Designing a minibinder against the Clp protease adapter ClpS

The target was the ATP-dependent Clp protease adapter protein ClpS from Pelagibacterium: MSDTSTKQRTQTKLKTARPKLHKVILINDDYTPREFVVKVLESVFRLAEPQAESIMMTAHQKGAAVIAVYTKEIAETKADEAIELSQQFGFPLMVTTEPEE

The starting binder had 89 residues: DFYKIKEEKVDEVAEMFFKSVKEMFPLEEKELRESIKKLAKSLAKLGGFNFEDFKEVLNETFPDVEFDEEDVKFLYRTLGDVIDVVESR

Co-folded model of the target and the binder:
């Protein structure tokens, strides 16, 4: 072997890496009706009603709740969709994103 | 379990999927974007696809990339989320 620098292979496959994920977070507020919050969670985030109710109640009890986790682009788009829908109905729903971990 | 890409939405789905997963691939962005367009077009032609269909087309599109099973599952779910976002507009 002429040296250790000749480590090339004829068929080395490329490997993927995990992307950084982002949380979408529901923030409790005193103005958005609970029923409306559940409808947003069902329609924008495609959650089943029991899960949507659980998340809404967690936000009410704890101040905030994680709705879902996505890649950055999707998380931001979903948060914007929820906020825009709320604005269309005149409610001040607060939905934020942040990196997971 | 089962996704469908509308043919008129293929380019939008491809672009958002590219943006969502580009950091996963050790490929130049231009090359990756083109490969993802091919992937989306192939999947759209199926008229509907499940996880195994997705896995087959993914490996055909990226023959030089080794995907572990968890990466394939992540990509499949992410594509489902992209389709949902794009087609709900």
């Amino acid at each position: 072997m002429s040296d250790t620098s000749t480590k090339q292979r004829t068929q080395t496959k490329l490997k993927t890496a995990r992307p950084k994920l982002h949380k979408v977070i529901l923030i409790n507020d005193d103005y958005t009706p609970r029923e409306f919050v559940v409808k947003v969670l069902e329609s924008v985030f495609r959650l089943a009603e029991p899960q949507a109710e659980s998340i809404m109640m967690t936000a009410h009890q704890k101040g905030a709740a994680v709705i879902a986790v996505y890649t950055k682009e999707i998380a931001e788009t979903k948060a914007d969709e929820a906020i825009e829908l709320s604005q269309q109905f005149g409610f001040p729903l607060m939905v934020t994103t942040e990196p997971e971990e | 379990d089962f996704y469908k890409i509308k043919e008129e939405k293929v380019d939008e789905v491809a672009e958002m999927f590219f943006k969502s997963v580009k950091e996963m691939f050790p490929l130049e962005e231009k090359e990756l974007r083109e490969s993802i367009k091919k992937l989306a077009k192939s999947l759209a032609k199926l008229g509907g696809f499940n996880f195994e269909d997705f896995k087959e087309v993914l490996n055909e599109t990226f023959p030089d990339v080794e995907f572990d099973e968890e990466d394939v599952k992540f990509l499949y779910r992410t594509l489902g989320d992209v389709i949902d976002v794009v087609e709900s507009r």

The site had two parts: an extended target loop from Lys13 to Leu21, and a folded surface comprising Arg46, Tyr70, Thr71 and the helix bearing Ile74 and Lys78. The binder met them with its first and fourth helices and two loops. All structures were computed, and effects on binding were judged by a model's assessment of the interface, with nothing measured. Each candidate added binder mutations to the working design, the best so far, and was compared with it.

The first candidate was V65L+D84E. Binder Val65 lay against target Leu14, and binder Asp84 formed salt bridges with target Arg46 and Lys78. It ranked worse. Glu84 kept both bridges, but Leu65 only grazed the target loop, and binder Met24 lost its backbone hydrogen bond to target Ala17. A shifted loop may have been the cost.

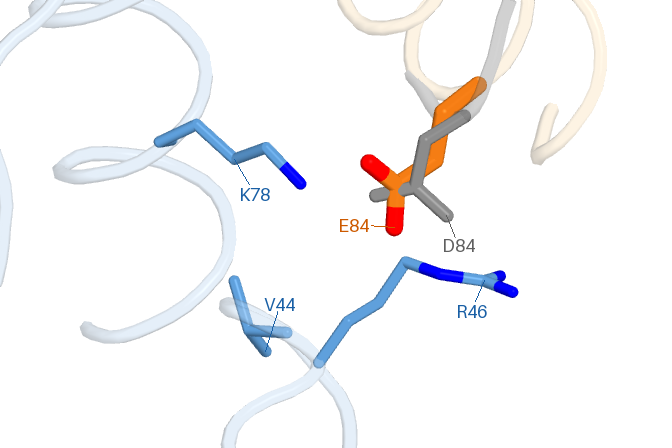
D84E beside target Val44, Arg46 and Lys78, with the old side chain gray, the new one orange and target residues blue. Throughout, dashed lines are the polar contacts of just the one model drawn; the text counts only contacts that most of the models share.

Next came S20A+D64E+D71E. Ser20 hydrogen-bonded to target Thr71, Asp64 paired backbones with target Leu14, and Asp71 bonded to target Thr16 and Arg18. Predicted binding was reduced. Glu64 kept its pairing, but Ala20 traded its hydrogen bond for contact with target Ile74, and Glu71 lost the salt bridge to Arg18. Either polar loss could have mattered.

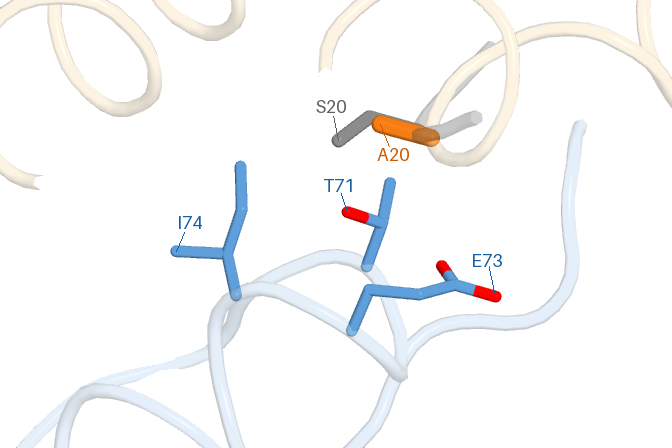
S20A near target Thr71, Glu73 and Ile74.

In E66D+E87S, the original Glu66 touched target Lys13 and paired backbones with Leu14, while binder Glu87 had no steady partner. This candidate ranked better and became the working design. Asp66 kept those contacts and added a salt bridge to target Lys15, suggesting that the shorter acid placed its charge better along this basic loop.

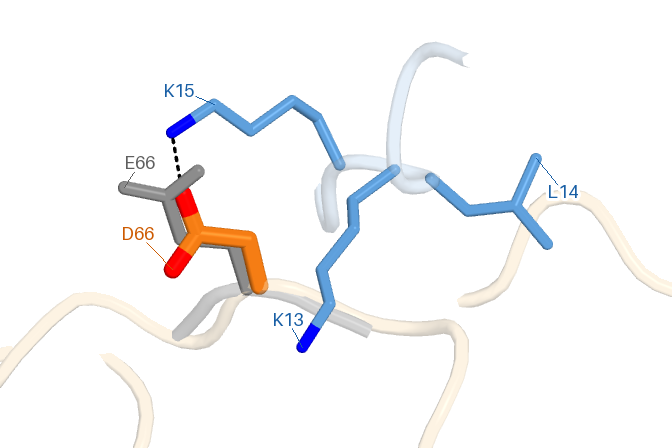
E66D with target Lys13, Leu14 and Lys15.

D71E+R77N changed Asp71, now hydrogen-bonded only to target Thr16, and binder Arg77, which made no lasting contact. The pair was expected to hurt. Glu71 kept the bond and pressed against Thr16, while binder Phe25 lost contact with that threonine, perhaps crowded out by the longer acid.

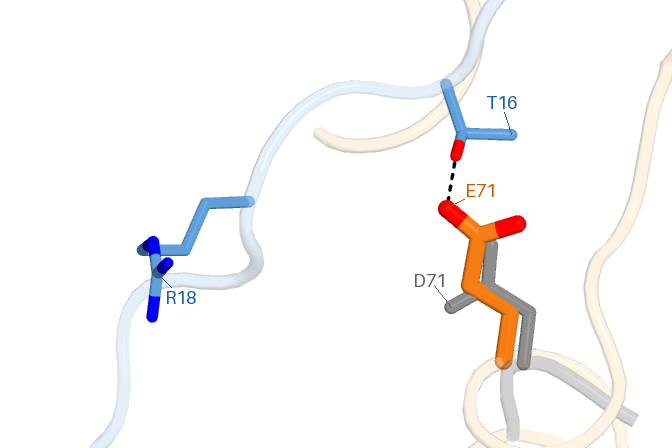
D71E beside target Thr16 and Arg18.

E23L+D64V+D71N followed. Glu23 touched target Pro19 and bonded to the Lys20 backbone, while binder Asp64 and Asp71 held target Leu14 and Thr16. By the model, this candidate was less likely to bind. Val64 and Asn71 preserved their hydrogen bonds, but Leu23 found no steady partner. Removing three acids near a basic loop plausibly weakened the attraction.

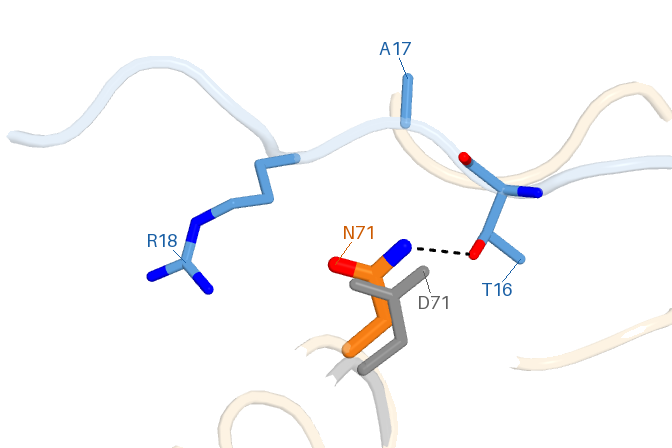
D71N with target Thr16, Ala17 and Arg18.

M24N+D66L replaced Met24, which lay against target Ala17 and Pro19, and Asp66, the partner of target Lys13 through Lys15. It ranked far worse. Asn24 bonded to the target backbone at Lys15 and Ala17, Leu66 could form no salt bridge, and binder Ser20 left target Thr71. New backbone bonds apparently could not make up for the lost packing and charge.

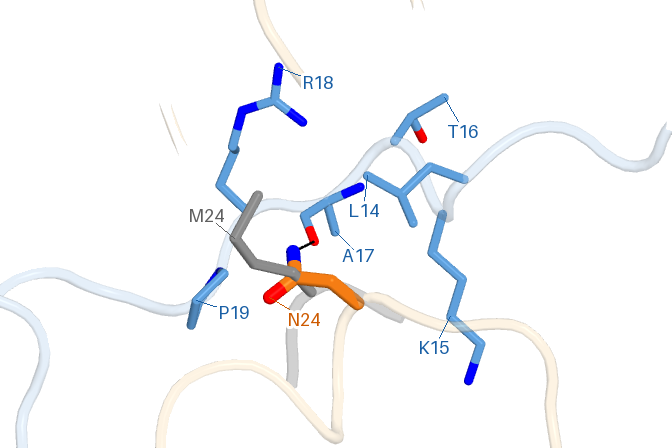
M24N along the target loop from Leu14 to Pro19.

Then came F25A+F74Y+T78D. Phe25 touched target Thr16, Phe74 sat against target Pro19, Leu21 and Thr71, and Thr78 brushed target Thr71 and Ile74. Predicted binding was sharply reduced. Ala25 lost contact, Tyr74 kept its neighbors, and Asp78 hydrogen-bonded to target Thr71. Putting a charge beside hydrophobic Ile74 may have been costly, though that change was not tested alone.

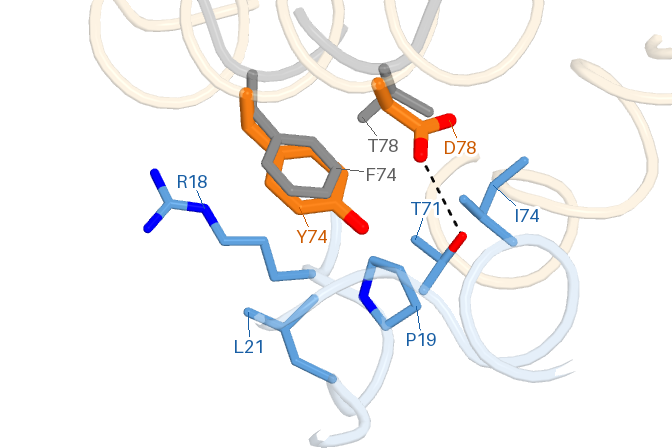
F74Y+T78D among target Arg18, Pro19, Leu21, Thr71 and Ile74.

F74Y+D84Q altered the same ring on target Pro19 and Leu21, along with the acid bridging target Arg46 and Lys78. This was expected to be a much weaker binder. Tyr74 bonded to the Pro19 backbone and Gln84 to Lys78, but both salt bridges disappeared, as did binder Ser20's hold on target Thr71. Neutral hydrogen bonds seemed a poor substitute.

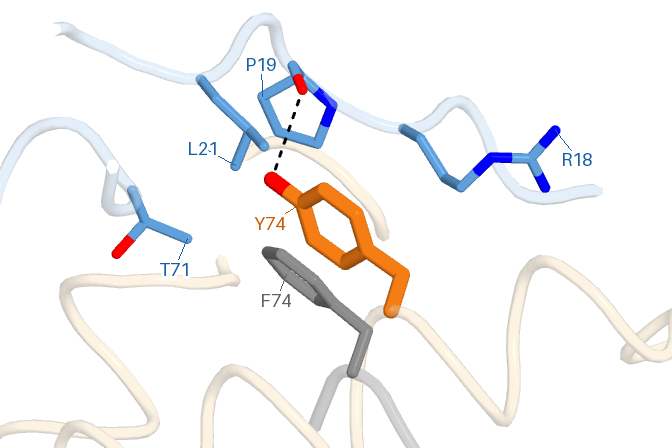
F74Y against target Arg18, Pro19, Leu21 and Thr71.

M24G+D84T removed the methionine resting on target Ala17 and Pro19 and the acid facing target Arg46 and Lys78. The model made binding far less likely. Gly24 retained only the backbone bond to Ala17, and Thr84 hardly reached the basic pair. Lost packing and lost charge probably both contributed.

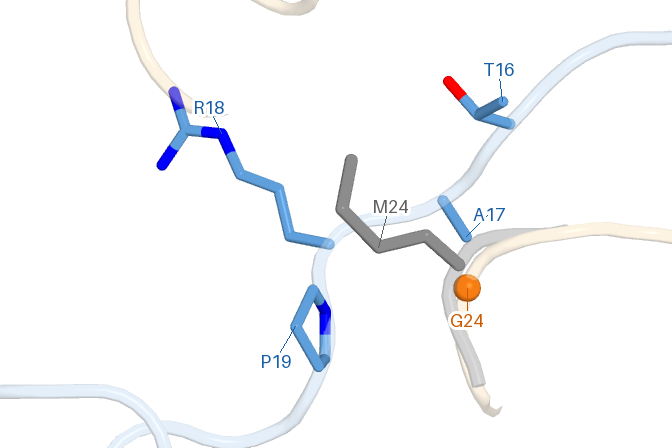
M24G beside target Thr16 through Pro19.

For D64N+F67Y+R77Q, the old Asp64 paired with the target Leu14 backbone, Phe67 touched target Thr16, and Arg77 had no regular partner. It ranked worse. The new residues kept the same contacts, but binder Asp66 lost its bridge to target Lys15, and binder Pro63 and Phe25 also let go of the loop. The damage may therefore have been indirect.

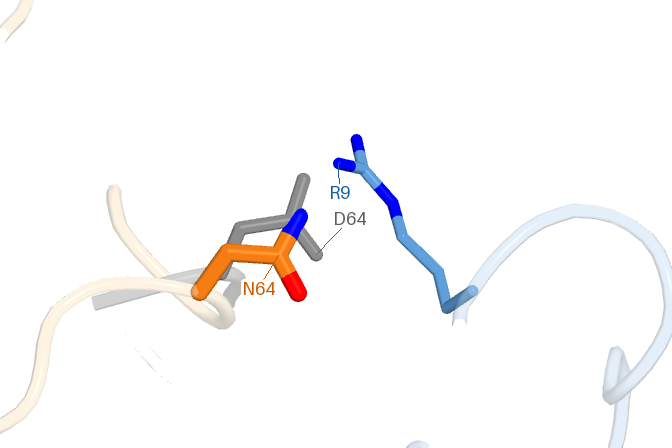
D64N near target Arg9, with the old binder laid onto the new pose.

P26G+T78V+V82A changed Pro26, which rested on target Leu14 and Lys15, Thr78, which skimmed target Thr71 and Ile74, and Val82, which met that same isoleucine. Predicted binding improved, and all three mutations were carried forward. Val78 settled against target Thr71, binder Met16 reached target Glu73 and Ile74, and binder Glu70 gained a backbone hydrogen bond with target Arg18. Gly26 and Ala82 made less contact, and the bridge to target Lys15 vanished. A less polar, less bulky helix face may have seated better.

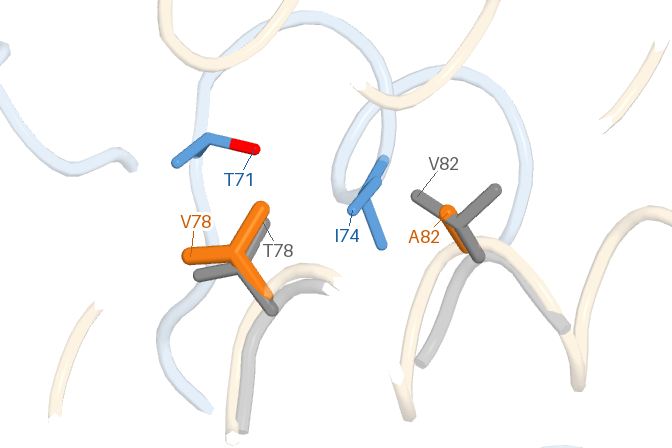
T78V+V82A facing target Thr71 and Ile74.

E7M+E34K involved two glutamates without steady target contacts. Predicted binding was essentially unchanged. Neither replacement engaged the target. Binder Asp64 and Asp66 lost their backbone bonds to target Leu14, and the contacts did not explain why that cost so little.

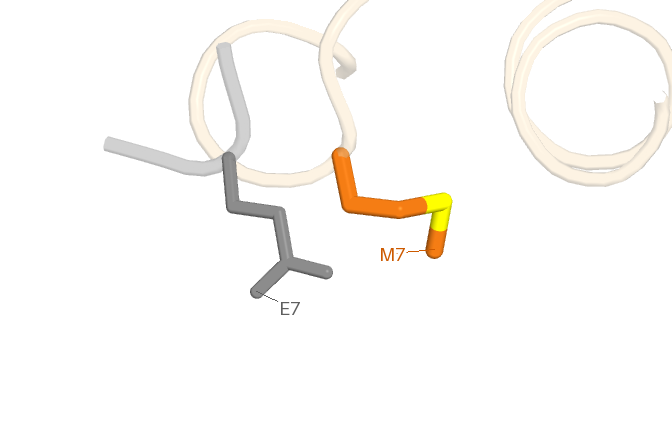
E7M, with no target residue close enough to draw.

D66E+F74W+S87E restored two starting residues and enlarged the ring lying on target Arg18, Pro19 and Leu21. Binder Asp66 had held target Lys13 and Leu14, while Ser87 had no steady contact. The combination was expected to hurt. Glu66 kept its contacts, Trp74 added target Thr71, and Glu87 grazed target Arg46. Nothing in these contacts showed whether the ring or the reversions were responsible.

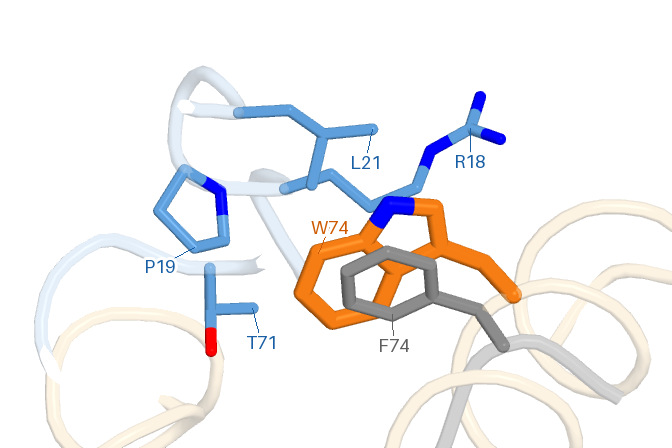
F74W with target Arg18, Pro19, Leu21 and Thr71.

Before M24L+A82V+R89S, Met24 spanned target Thr16 through Pro19, while binder Ala82 and Arg89 lightly touched target Ile74 and Thr77, respectively. The candidate ranked far worse. Val82 regained its packing and Ser89 made no contact, but Leu24 paired backbones with target Lys15 instead of Ala17, and binder Met16 left the target helix. Branched leucine may have fitted the loop less well than flexible methionine.

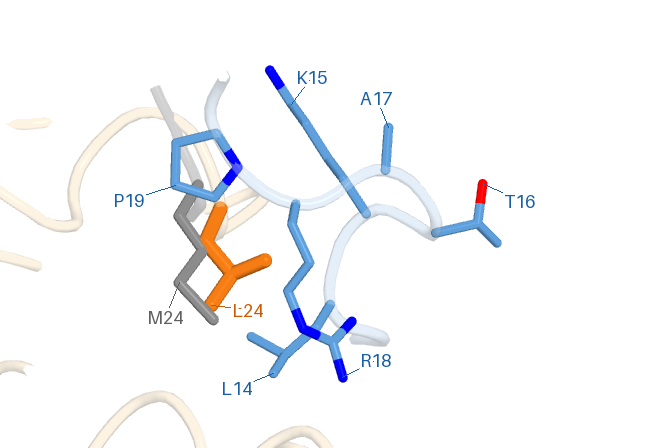
M24L along target Leu14 through Pro19.

E34K+D64E changed Glu34, which had no lasting target contact, and Asp64, whose backbone bonded to target Leu14. It ranked about the same, so the working design stayed. Lys34 remained unengaged, and Glu64 merely brushed target Lys13 and Leu14, suggesting that this backbone bond was dispensable.

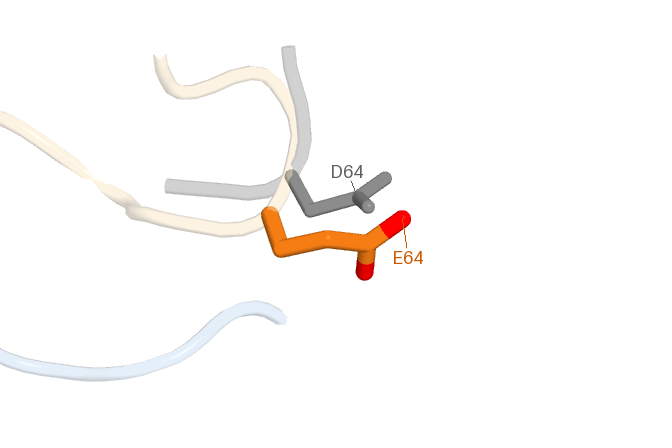
D64E, with no target residue near enough to be shown.

D84T+V85K+S88A altered the end of the fourth helix. Asp84 bridged target Arg46 and Lys78, Val85 leaned on target Thr77 and Lys78, and Ser88 hydrogen-bonded to target Glu81. Predicted binding was greatly reduced. The model could not place the binder reliably, so new contacts were unknown. Removing an acid and adding a lysine beside basic residues could have turned attraction into repulsion.

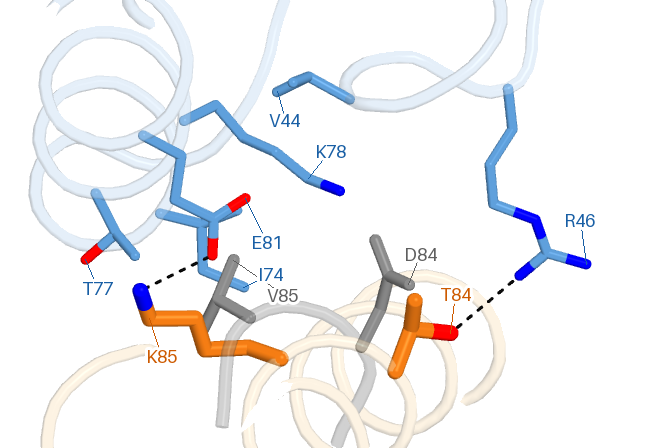
V85K+D84T near target Arg46, Thr77, Lys78 and Glu81.

S20N+V65F enlarged the serine bonded to target Thr71 and the valine on target Leu14. It was expected to be a weaker binder. Yet Asn20 kept that bond and added others to the backbone of target Glu73 and Ile74, while Phe65 spread from target Leu14 to Thr16. Binder Val78 lost target Thr71, hinting that extra bulk disturbed the fit.

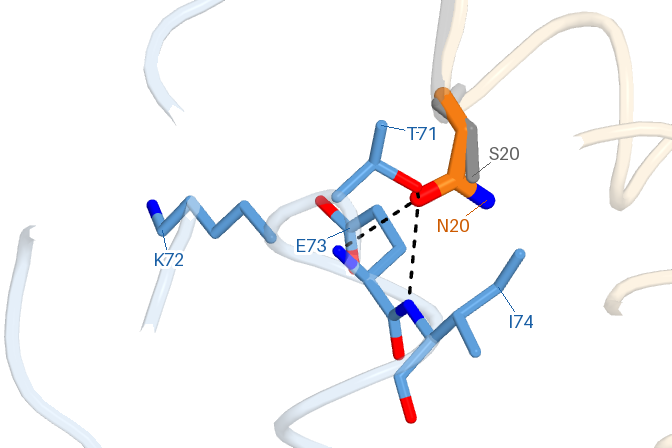
S20N beside target Thr71 through Ile74.

S20A+M24V+D66N changed the partners of target Thr71, of Thr16 through Pro19, and of Lys13 and Leu14, respectively. By the model, binding became less likely. Ala20 touched only target Ile74, Val24 kept only target Pro19, and Asn66 lost its backbone pairing. The grip on both parts of the site appeared to loosen.

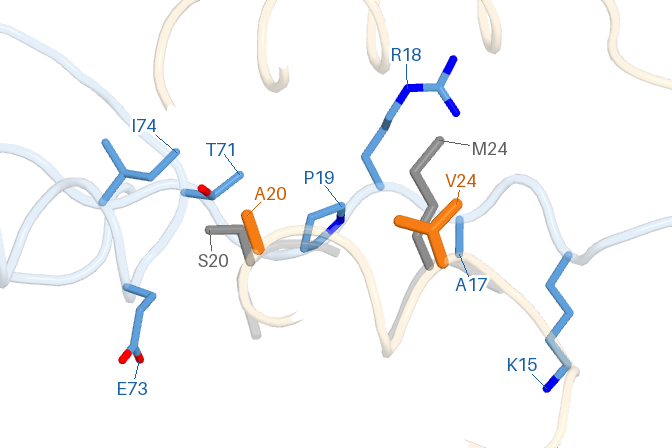
M24V+S20A with target Ala17, Pro19, Thr71 and Ile74 among the residues drawn.

S20V+D81N+A82S replaced Ser20 at target Thr71, Asp81 against target Tyr70 and Ile74, and Ala82 at the edge of that isoleucine. It ranked far worse. No dependable arrangement of the complex emerged, so any explanation was tentative, but valine lacked serine's hydroxyl, and Ser82 brought polarity toward a hydrophobic side chain.

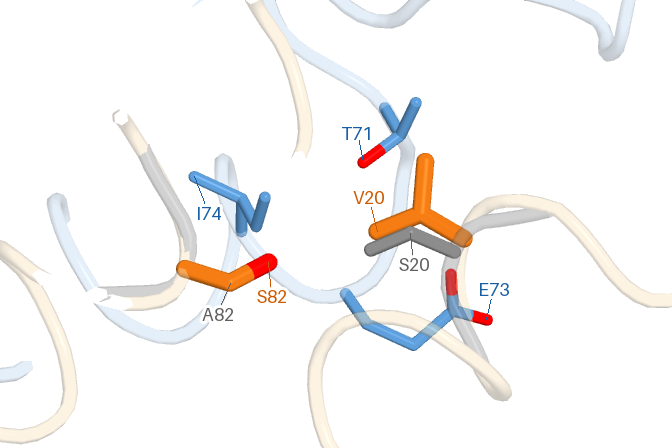
S20V+A82S near target Thr71, Glu73 and Ile74, with the variant laid onto the earlier design's pose.

The best design overall combined E66D+E87S with P26G+T78V+V82A. It ranked far better than the start, and its predicted interface was confident.

Its sequence was: DFYKIKEEKVDEVAEMFFKSVKEMFGLEEKELRESIKKLAKSLAKLGGFNFEDFKEVLNETFPDVDFDEEDVKFLYRVLGDAIDVVSSR

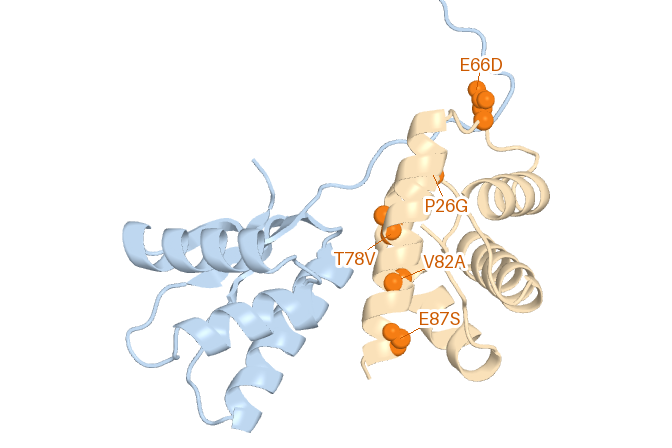
The final complex, with the target pale blue, the binder pale orange and side chains that differ from the start as orange spheres.

So what did this target want? Mutations always came in groups, which left each preference an inference. Along the target loop, the predictions favored an unbranched, hydrophobic methionine at binder position 24, phenylalanine at 74 against target Pro19 and Leu21, and short acids at binder positions 66 and 71. On the folded surface, they favored a small hydroxyl at binder position 20 for target Thr71, compact nonpolar residues at 78 and 82, and aspartate at 84 for target Arg46 and Lys78. Binder Met16, Asp81, Val85 and Ser88 completed that face.

The predictions went against candidates that replaced binder Met24, Ser20 or Asp84, enlarged the ring at 74, or introduced charge at 78 or 85. They favored a snug fit, with acids facing the target's basic residues, over larger side chains that simply touched more.